User: How does this 64-residue minibinder sit on its target, the bacterial addiction module toxin RelE?

Target: MQYDIVKTKRFKTAYKKVSQLKGFKEDIFVQVVTELAEGNALDATYRDHALMGNLRTFRECHLAPDILLLYQIDKNVLTLALVNIGSHASLFR

Starting design: RSYLANFSDAELERFLRDSPGVLERARQLAAVADGEDAEQIRHSARIHRLMMADVRRELRRRAQ

Modelled complex:
């Protein structure tokens, strides 16, 4: 893997809730995180994109039509940070 | 092949059914948010509409 995976406290808390949703598919989550940690581009259907403005160092991608993963790659310390996970409503807070 | 193939017709149809409400809420929030927050909300709404198109395409593929 090119990047070491780090999970924030916010991500760990949100993951407990999201993992209980019917639309959440853990194998998709593992596959996406593995691709990101290997430094690979995601397939276009995941709609991986940077956030706007002062959040532009963060990226998000879809794990389901209504479930998003917020993450950040720091190439200086070779780290993939999983920052948050959830629906649009939960992520806009 | 899209990761959307892993979702049932019912899951994809529910997403489409819920989407007008999600987009309307986003529009209302963007109208009262500060400029940076409003722009991020509008960006997220644009991506949501792209996902709706992807879901419609997948459902059409299944009907063929």
């Amino acid at each position: 893997m090119q990047y070491d995976i780090v999970k924030t406290k916010r991500f760990k808390t949100a993951y407990k809730k999201v993992s209980q949703l019917k639309g959440f598919k853990e194998d998709i989550f593992v596959q996406v995180v593995t691709e990101l940690a290997e430094g690979n581009a995601l397939d276009a259907t995941y709609r991986d994109h940077a956030l706007m403005g002062n959040l532009r160092t963060f990226r998000e991608c879809h794990l389901a039509p209504d479930i998003l993963l917020l993450y950040q790659i720091d190439k200086n310390v070779l780290t993939l940070a999983l920052v948050n996970i959830g629906s649009h409503a939960s992520l806009f807070r | 092949r899209s990761y959307l193939a892993n979702f049932s017709d019912a899951e994809l149809e529910r997403f489409l059914r819920d989407s007008p409400g999600v987009l309307e809420r986003a529009r209302q929030l963007a109208a009262v948010a500060d400029g940076e927050d409003a722009e991020q909300i509008r960006h997220s709404a644009r991506i949501h509409r792209l996902m709706m198109a992807d879901v419609r395409r997948e459902l059409r593929r299944r009907a063929q």

Expert: Every structure and binding effect described here is calculated, with nothing measured. The binder's opening loop lays Tyr3 and Phe7 on a patch around the target's Ile28 and Ala64. Its first helix pairs Glu11 with target Lys25, and its second runs across target Met52, Phe92, His49, His88 and Arg47. Each mutant of the binder is compared with the reference, the best design so far.

User: What about asparagine in place of Ser2, tyrosine in place of Glu11 and tryptophan in place of Met51?

Expert: Ser2 touches target Thr45, Glu11 makes the salt bridge to Lys25, and Met51 lies against target Arg47, His62 and Pro65. Predicted affinity is lower. No reliable bound structure emerges, so the lost charge pair and tryptophan's bulk are only possible causes.

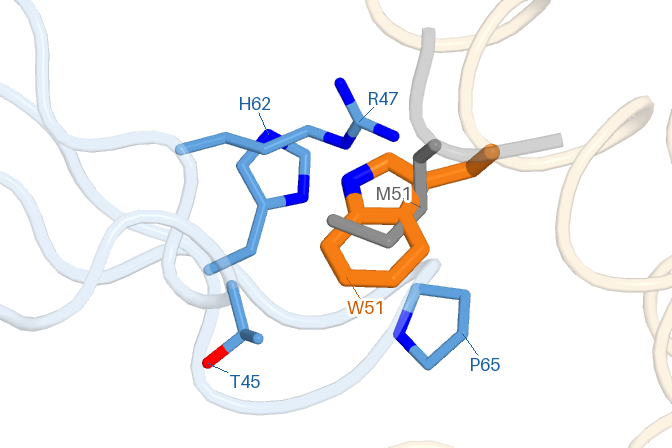
Tryptophan in place of Met51 near target Arg47, His62 and Pro65, with the old side chain gray, the new one orange and the target's residues blue. Only one of the repeated predictions is pictured each time, with dashes for its possible hydrogen bonds; some don't hold up in repeat predictions, and the text doesn't count them.

User: And valine in place of Gln40, with tryptophan in place of Asp54?

Expert: Gln40 touches target Leu51 and Met52, hydrogen-bonding to the latter's backbone, while Asp54 forms a salt bridge with target Arg47. The pair is predicted to be very damaging. The mutant's placement is uncertain, and neither change can be singled out.

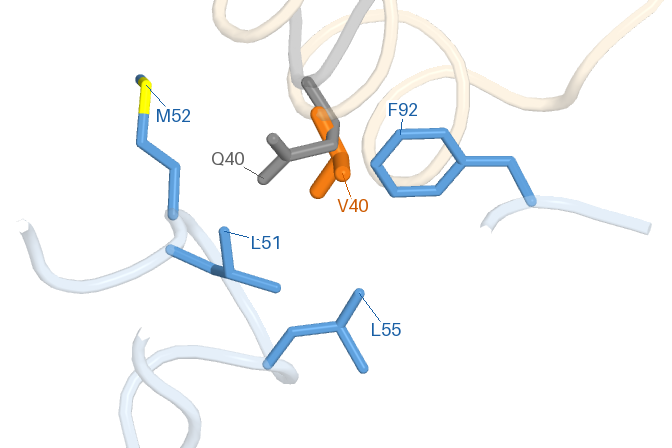
Valine in place of Gln40, near target Leu51 and Met52.

User: What if leucine goes in place of Glu39 and valine in place of Asp54?

Expert: Glu39 rests on target Met52, and Asp54 pairs with target Arg47. This mutant has lower predicted affinity. Leucine still meets Met52, but valine finds no lasting partner and, among other shifts, binder Leu50 leaves Arg47. A looser hold on that arginine is a plausible cause.

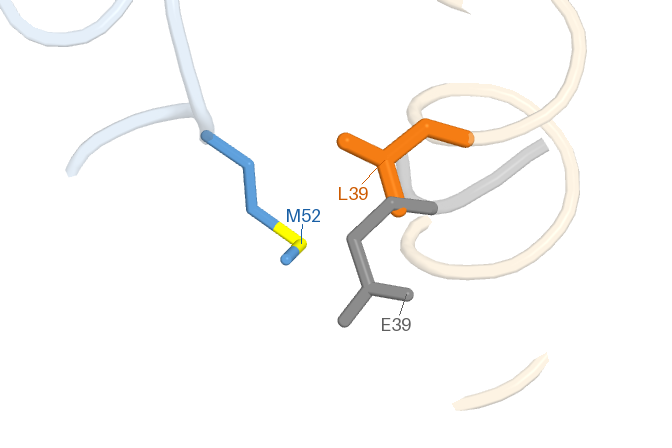
Leucine in place of Glu39, beside target Met52.

User: How about serine in place of Tyr3, phenylalanine in place of Gln40 and tryptophan in place of Met51?

Expert: Tyr3 covers target Ile28, Thr45, Tyr46 and Ala64; Gln40 meets target Leu51 and Met52; Met51 meets target Arg47, His62 and Pro65. Predicted affinity is much lower, with no trustworthy arrangement of the complex. Removing a ring with so many neighbors may be costly, but the other changes could share the blame.

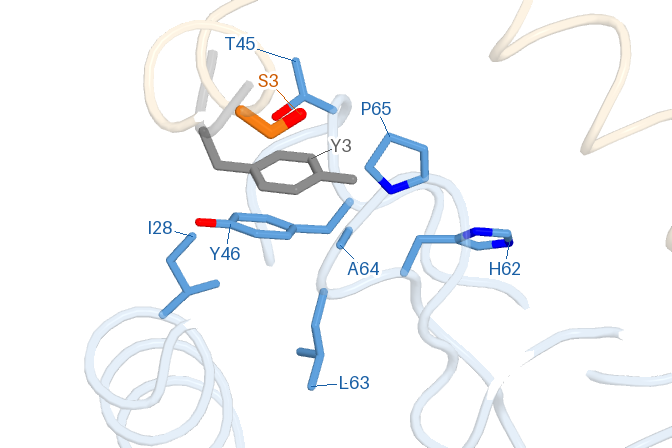
Serine in place of Tyr3, near target Ile28, Thr45, Tyr46 and Ala64.

User: And phenylalanine in place of Tyr3, alone?

Expert: This removes only the hydroxyl from the ring on that same patch. It is predicted to be advantageous, and the mutant becomes the reference. Phe3 touches target Thr45, Tyr46, His62, Leu63 and Ala64, and its backbone hydrogen-bonds to Thr45. The less polar ring probably settles more easily into this site.

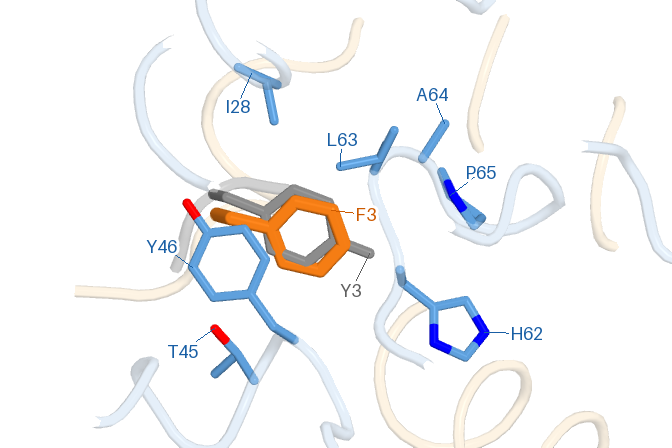
Phenylalanine in place of Tyr3, among target Thr45, Tyr46, His62, Leu63 and Ala64.

User: What of serine in place of Val22, phenylalanine in place of Ser44 and glutamine in place of Leu50?

Expert: Val22 and Ser44 both touch target Phe92, and Leu50 lies along target Arg47. The set is predicted to be damaging. Phe44 reaches target Leu51, Glu60, His88 and Phe92, and Gln50 stays on Arg47, but Ser22 disengages and binder His48 loses its hydrogen bond to target His88. The new ring may gain contacts by displacing its neighbors.

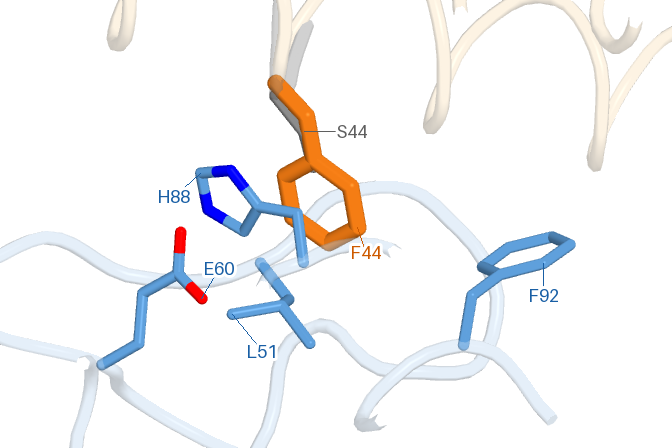
Phenylalanine in place of Ser44, near target Leu51, Glu60, His88 and Phe92.

User: What does leucine in place of Phe7 do?

Expert: Phe7 sits against target Lys25, Ile28, Ala64 and Pro65. Predicted affinity is far lower, and the binder can no longer be placed with confidence. Since leucine is also hydrophobic, the site seems to need the ring's size or flat shape.

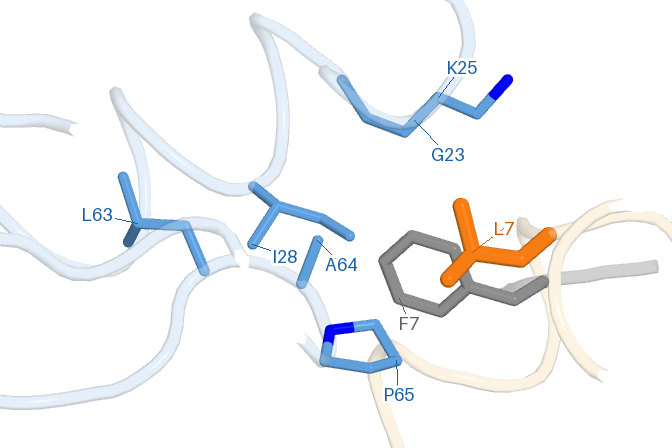
Leucine in place of Phe7, near target Lys25, Ile28, Ala64 and Pro65.

User: And glutamate in place of Ser44, with alanine in place of Arg57?

Expert: Ser44 touches target Phe92, while Arg57 has no lasting contact with the target. Predicted affinity is higher, so both changes join Phe3 in the reference. Glu44 keeps Phe92 and hydrogen-bonds to target His49, despite lying near the like charge of target Glu60. That bond is the likelier source of the gain, though this mutant does not separate the changes.

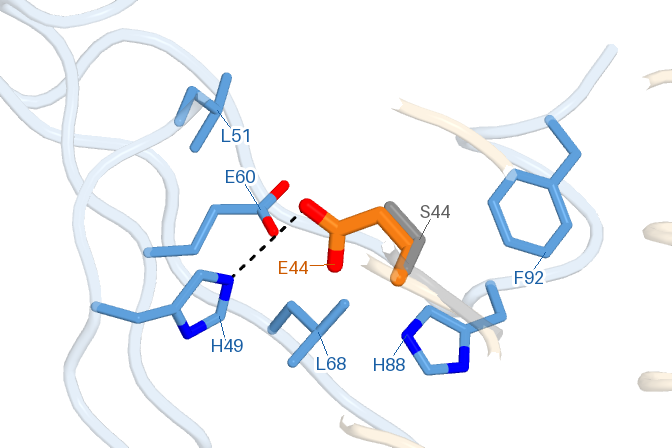
Glutamate in place of Ser44, near target His49, Glu60 and Phe92.

User: How about methionine in place of Glu44 and glutamate in place of Leu50?

Expert: Glu44 engages target His49 and Phe92, and Leu50 rests on target Arg47. Together the changes are predicted to be severely damaging. Glu50 gains a salt bridge with Arg47, but Met44 keeps only Phe92. The new charge pair apparently cannot make up for the missing bond to His49.

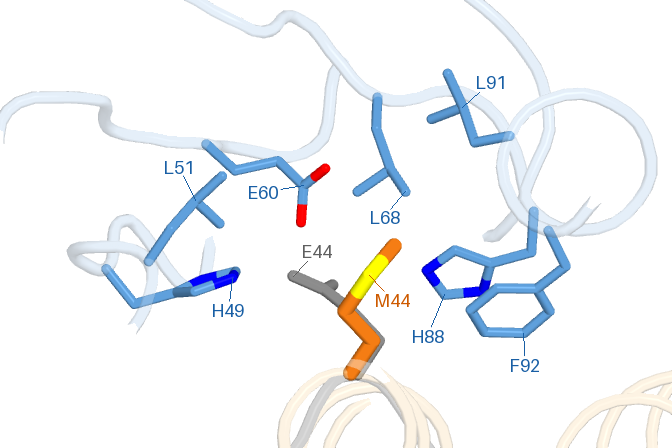
Methionine in place of Glu44, near target His49, Glu60 and Phe92.

User: What about alanine in place of Glu36?

Expert: Glu36 hydrogen-bonds to target Asn54. The change is predicted to be tolerated, with no gain, so the reference stays. Alanine makes no steady contact, which suggests that the bond is worth little, perhaps because water serves equally well.

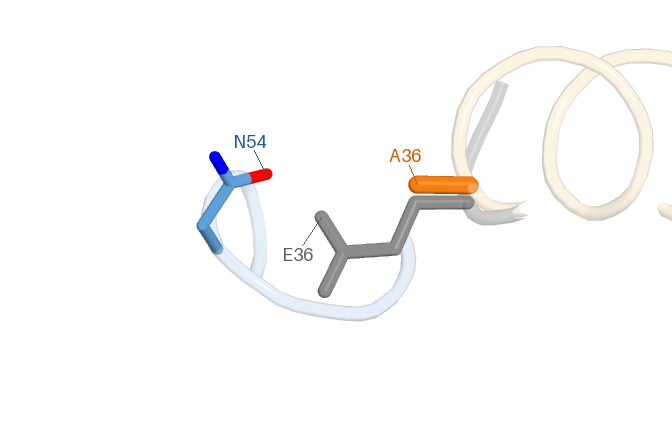
Alanine in place of Glu36, near target Asn54.

User: And isoleucine in place of Phe3, with tyrosine in place of Leu12?

Expert: Phe3 lies among target Thr45, Tyr46, His62, Leu63 and Ala64, while Leu12 just grazes target Pro65. Predicted affinity comes out much lower. Ile3 keeps the same partners and Tyr12 settles on Pro65, but binder Ser2 and Leu4 lose their contacts. Either change might distort the loop; the contacts alone hardly explain so large a drop.

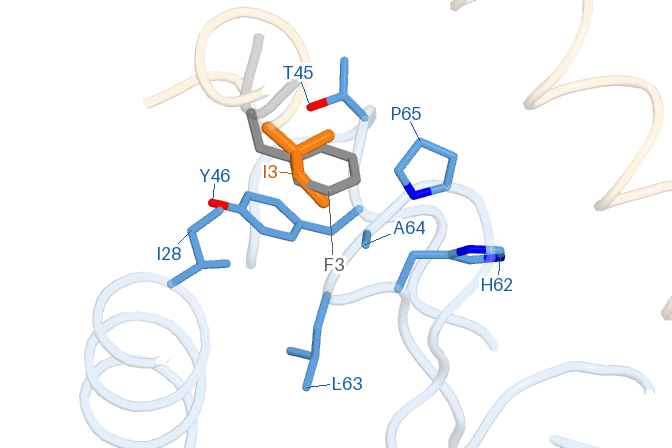
Isoleucine in place of Phe3, among target Thr45, Tyr46, His62, Leu63 and Ala64.

User: What happens with phenylalanine in place of Gln40, isoleucine in place of Glu44 and serine in place of Leu50?

Expert: Gln40 meets target Leu51 and Met52, Glu44 target His49 and Phe92, and Leu50 target Arg47. This combination is predicted to be highly damaging. Phe40 moves to target Leu55 and Leu91, Ile44 touches target His88 and Phe92, and Ser50 hydrogen-bonds to Arg47. The His49 bond is again missing, which may contribute.

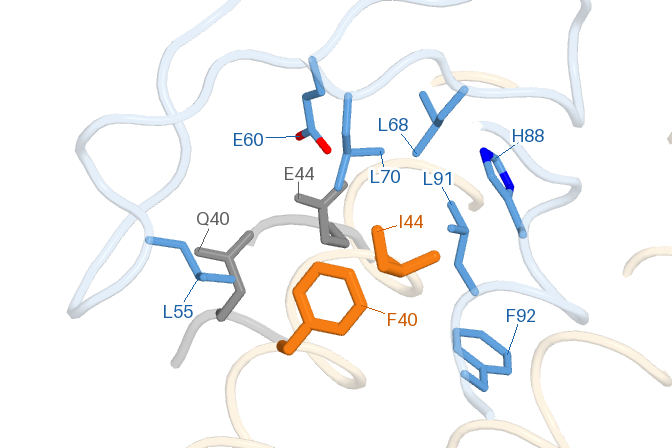
Isoleucine in place of Glu44 and phenylalanine in place of Gln40, near target Leu55, His88, Leu91 and Phe92.

User: And glutamate in place of Gln28, with serine in place of Ala33?

Expert: Neither original residue holds on to the target. Predicted affinity is essentially unchanged, and the reference stands. The new side chains also stay clear of the interface, presumably the reason they matter so little.

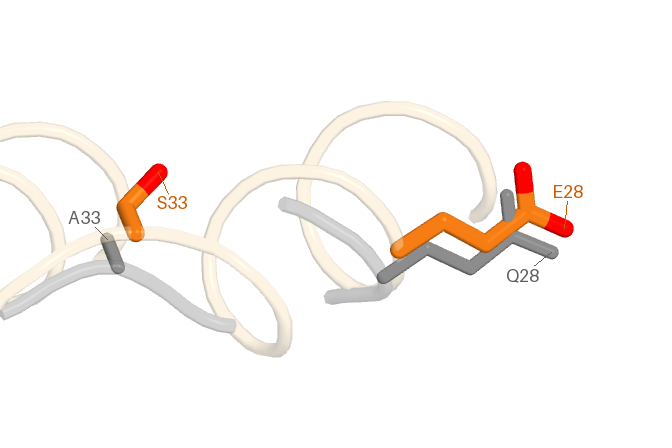
Glutamate in place of Gln28 and serine in place of Ala33, with no target residue close enough to draw.

User: What about histidine in place of Ser2?

Expert: Ser2 touches target Thr45. Histidine is predicted to be tolerated, but is not carried forward. It keeps that contact, while binder Phe3 loses its backbone hydrogen bond and binder Leu4 leaves target Pro65, so neither interaction seems essential.

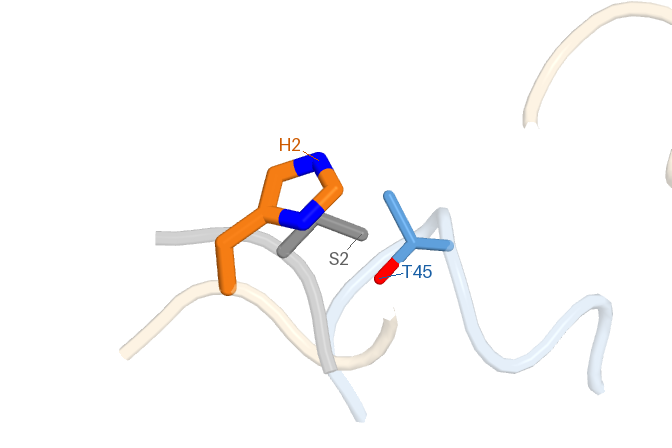
Histidine in place of Ser2, beside target Thr45.

User: How does glutamine in place of Glu44 fare?

Expert: Glu44 bonds to target His49 and touches target Phe92, close to target Glu60. With glutamine, predicted affinity is lower. It keeps Phe92 but bonds to Glu60 instead of His49. As the shape hardly differs, the carboxylate's bond to histidine appears to outweigh any repulsion from Glu60.

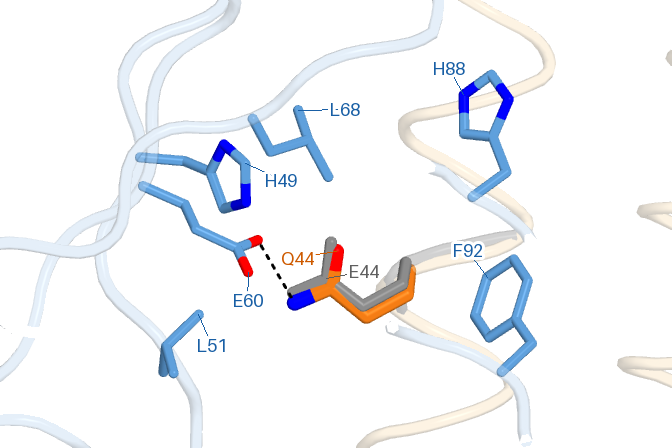
Glutamine in place of Glu44, near target His49, Glu60 and Phe92.

User: What of arginine in place of Glu11, valine in place of Glu36 and asparagine in place of Asp54?

Expert: These acidic residues pair with target Lys25, Asn54 and Arg47, respectively. The mutant's predicted affinity is far lower. Arg11 turns to target Gly23 and forms a salt bridge with target Asp66, Val36 has no stable partner, and the new asparagine hydrogen-bonds to Arg47. Since Glu36 appears dispensable, losing the original salt bridges is the likelier cost.

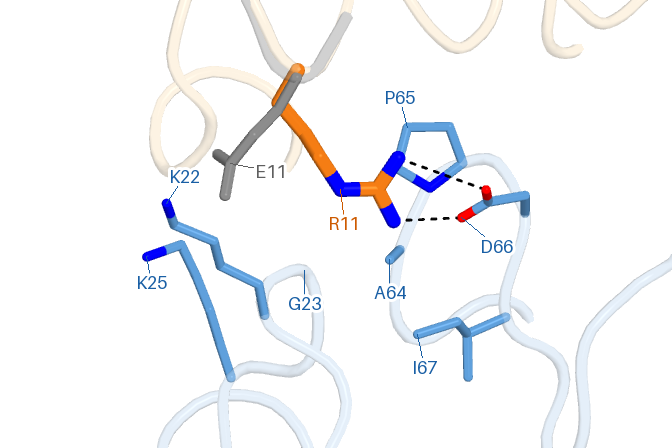
Arginine in place of Glu11, near target Gly23, Lys25 and Asp66.

User: And alanine in place of Glu36, serine in place of Gln40 and glutamine in place of Arg62?

Expert: Glu36 bonds to target Asn54, Gln40 holds target Leu51 and Met52, and Arg62 has no persistent target contact. The set is predicted to be advantageous and enters the reference. Ser40 only brushes Met52, Ala36 and Gln62 make no steady contact, and binder Phe3 picks up target Ile28. Ala36 alone is neutral, pointing to the other changes or the combination, but the contacts offer no clear explanation.

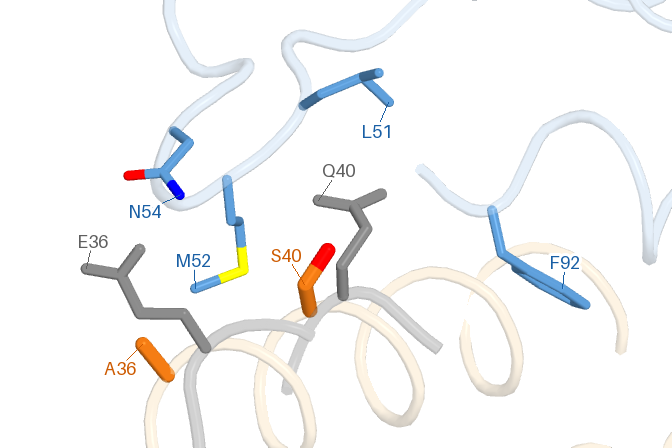
Serine in place of Gln40 and alanine in place of Glu36, near target Leu51, Met52 and Asn54.

User: What does arginine in place of Glu44 do?

Expert: Glu44 still engages target His49 and Phe92, beside target Glu60. Reversing the charge is predicted to be damaging. Arg44 forms a salt bridge with Glu60 and touches target Leu51 and Phe92, but lacks the bond to His49, which seems to be the more valuable partner.

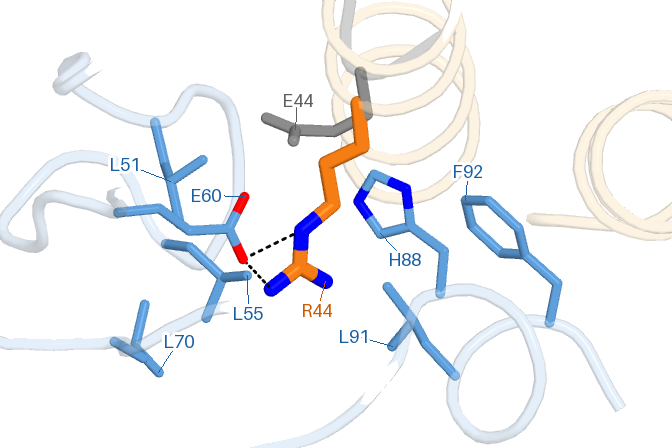
Arginine in place of Glu44, near target Leu51, Glu60 and Phe92.

User: Which design comes out best overall?

Expert: The one carrying Phe3, Ala36, Ser40, Glu44, Ala57 and Gln62. Its predicted affinity is far higher than the starting design's, and its interface is modelled with confidence.

Final design: RSFLANFSDAELERFLRDSPGVLERARQLAAVADGADAESIRHEARIHRLMMADVRAELRRQAQ

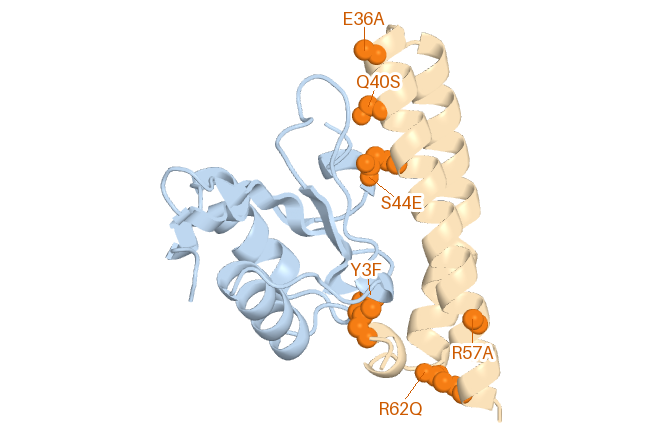
The whole final complex, with the target pale blue, the binder pale orange and side chains that differ from the start as orange spheres.

User: So what does this target want from a binder?

Expert: The predictions favor phenylalanine at binder positions 3 and 7, on the patch around target Ile28 and Ala64. In single changes it beats tyrosine at 3 and, by a wide margin, leucine at 7. At 44 they favor glutamate, the only residue tried there that bonds to target His49.

Less directly, they favor keeping acidic Glu11 and Asp54 opposite target Lys25 and Arg47, with hydrophobic Leu50 and Met51 alongside that arginine. Every mutant altering these has lower predicted affinity, though always with several changes at once. Binder Phe15, Ile47, His48 and Val55 also line the interface but are untested. Positions 2, 28, 33, 36, 57 and 62 allow some variation, and a small serine is acceptable at 40.

The predictions argue against removing the loop's rings, or trading the bond to target His49 for hydrophobic bulk or a pairing with target Glu60. Here a new contact is no guarantee of higher predicted affinity, so it should be weighed against whatever it displaces.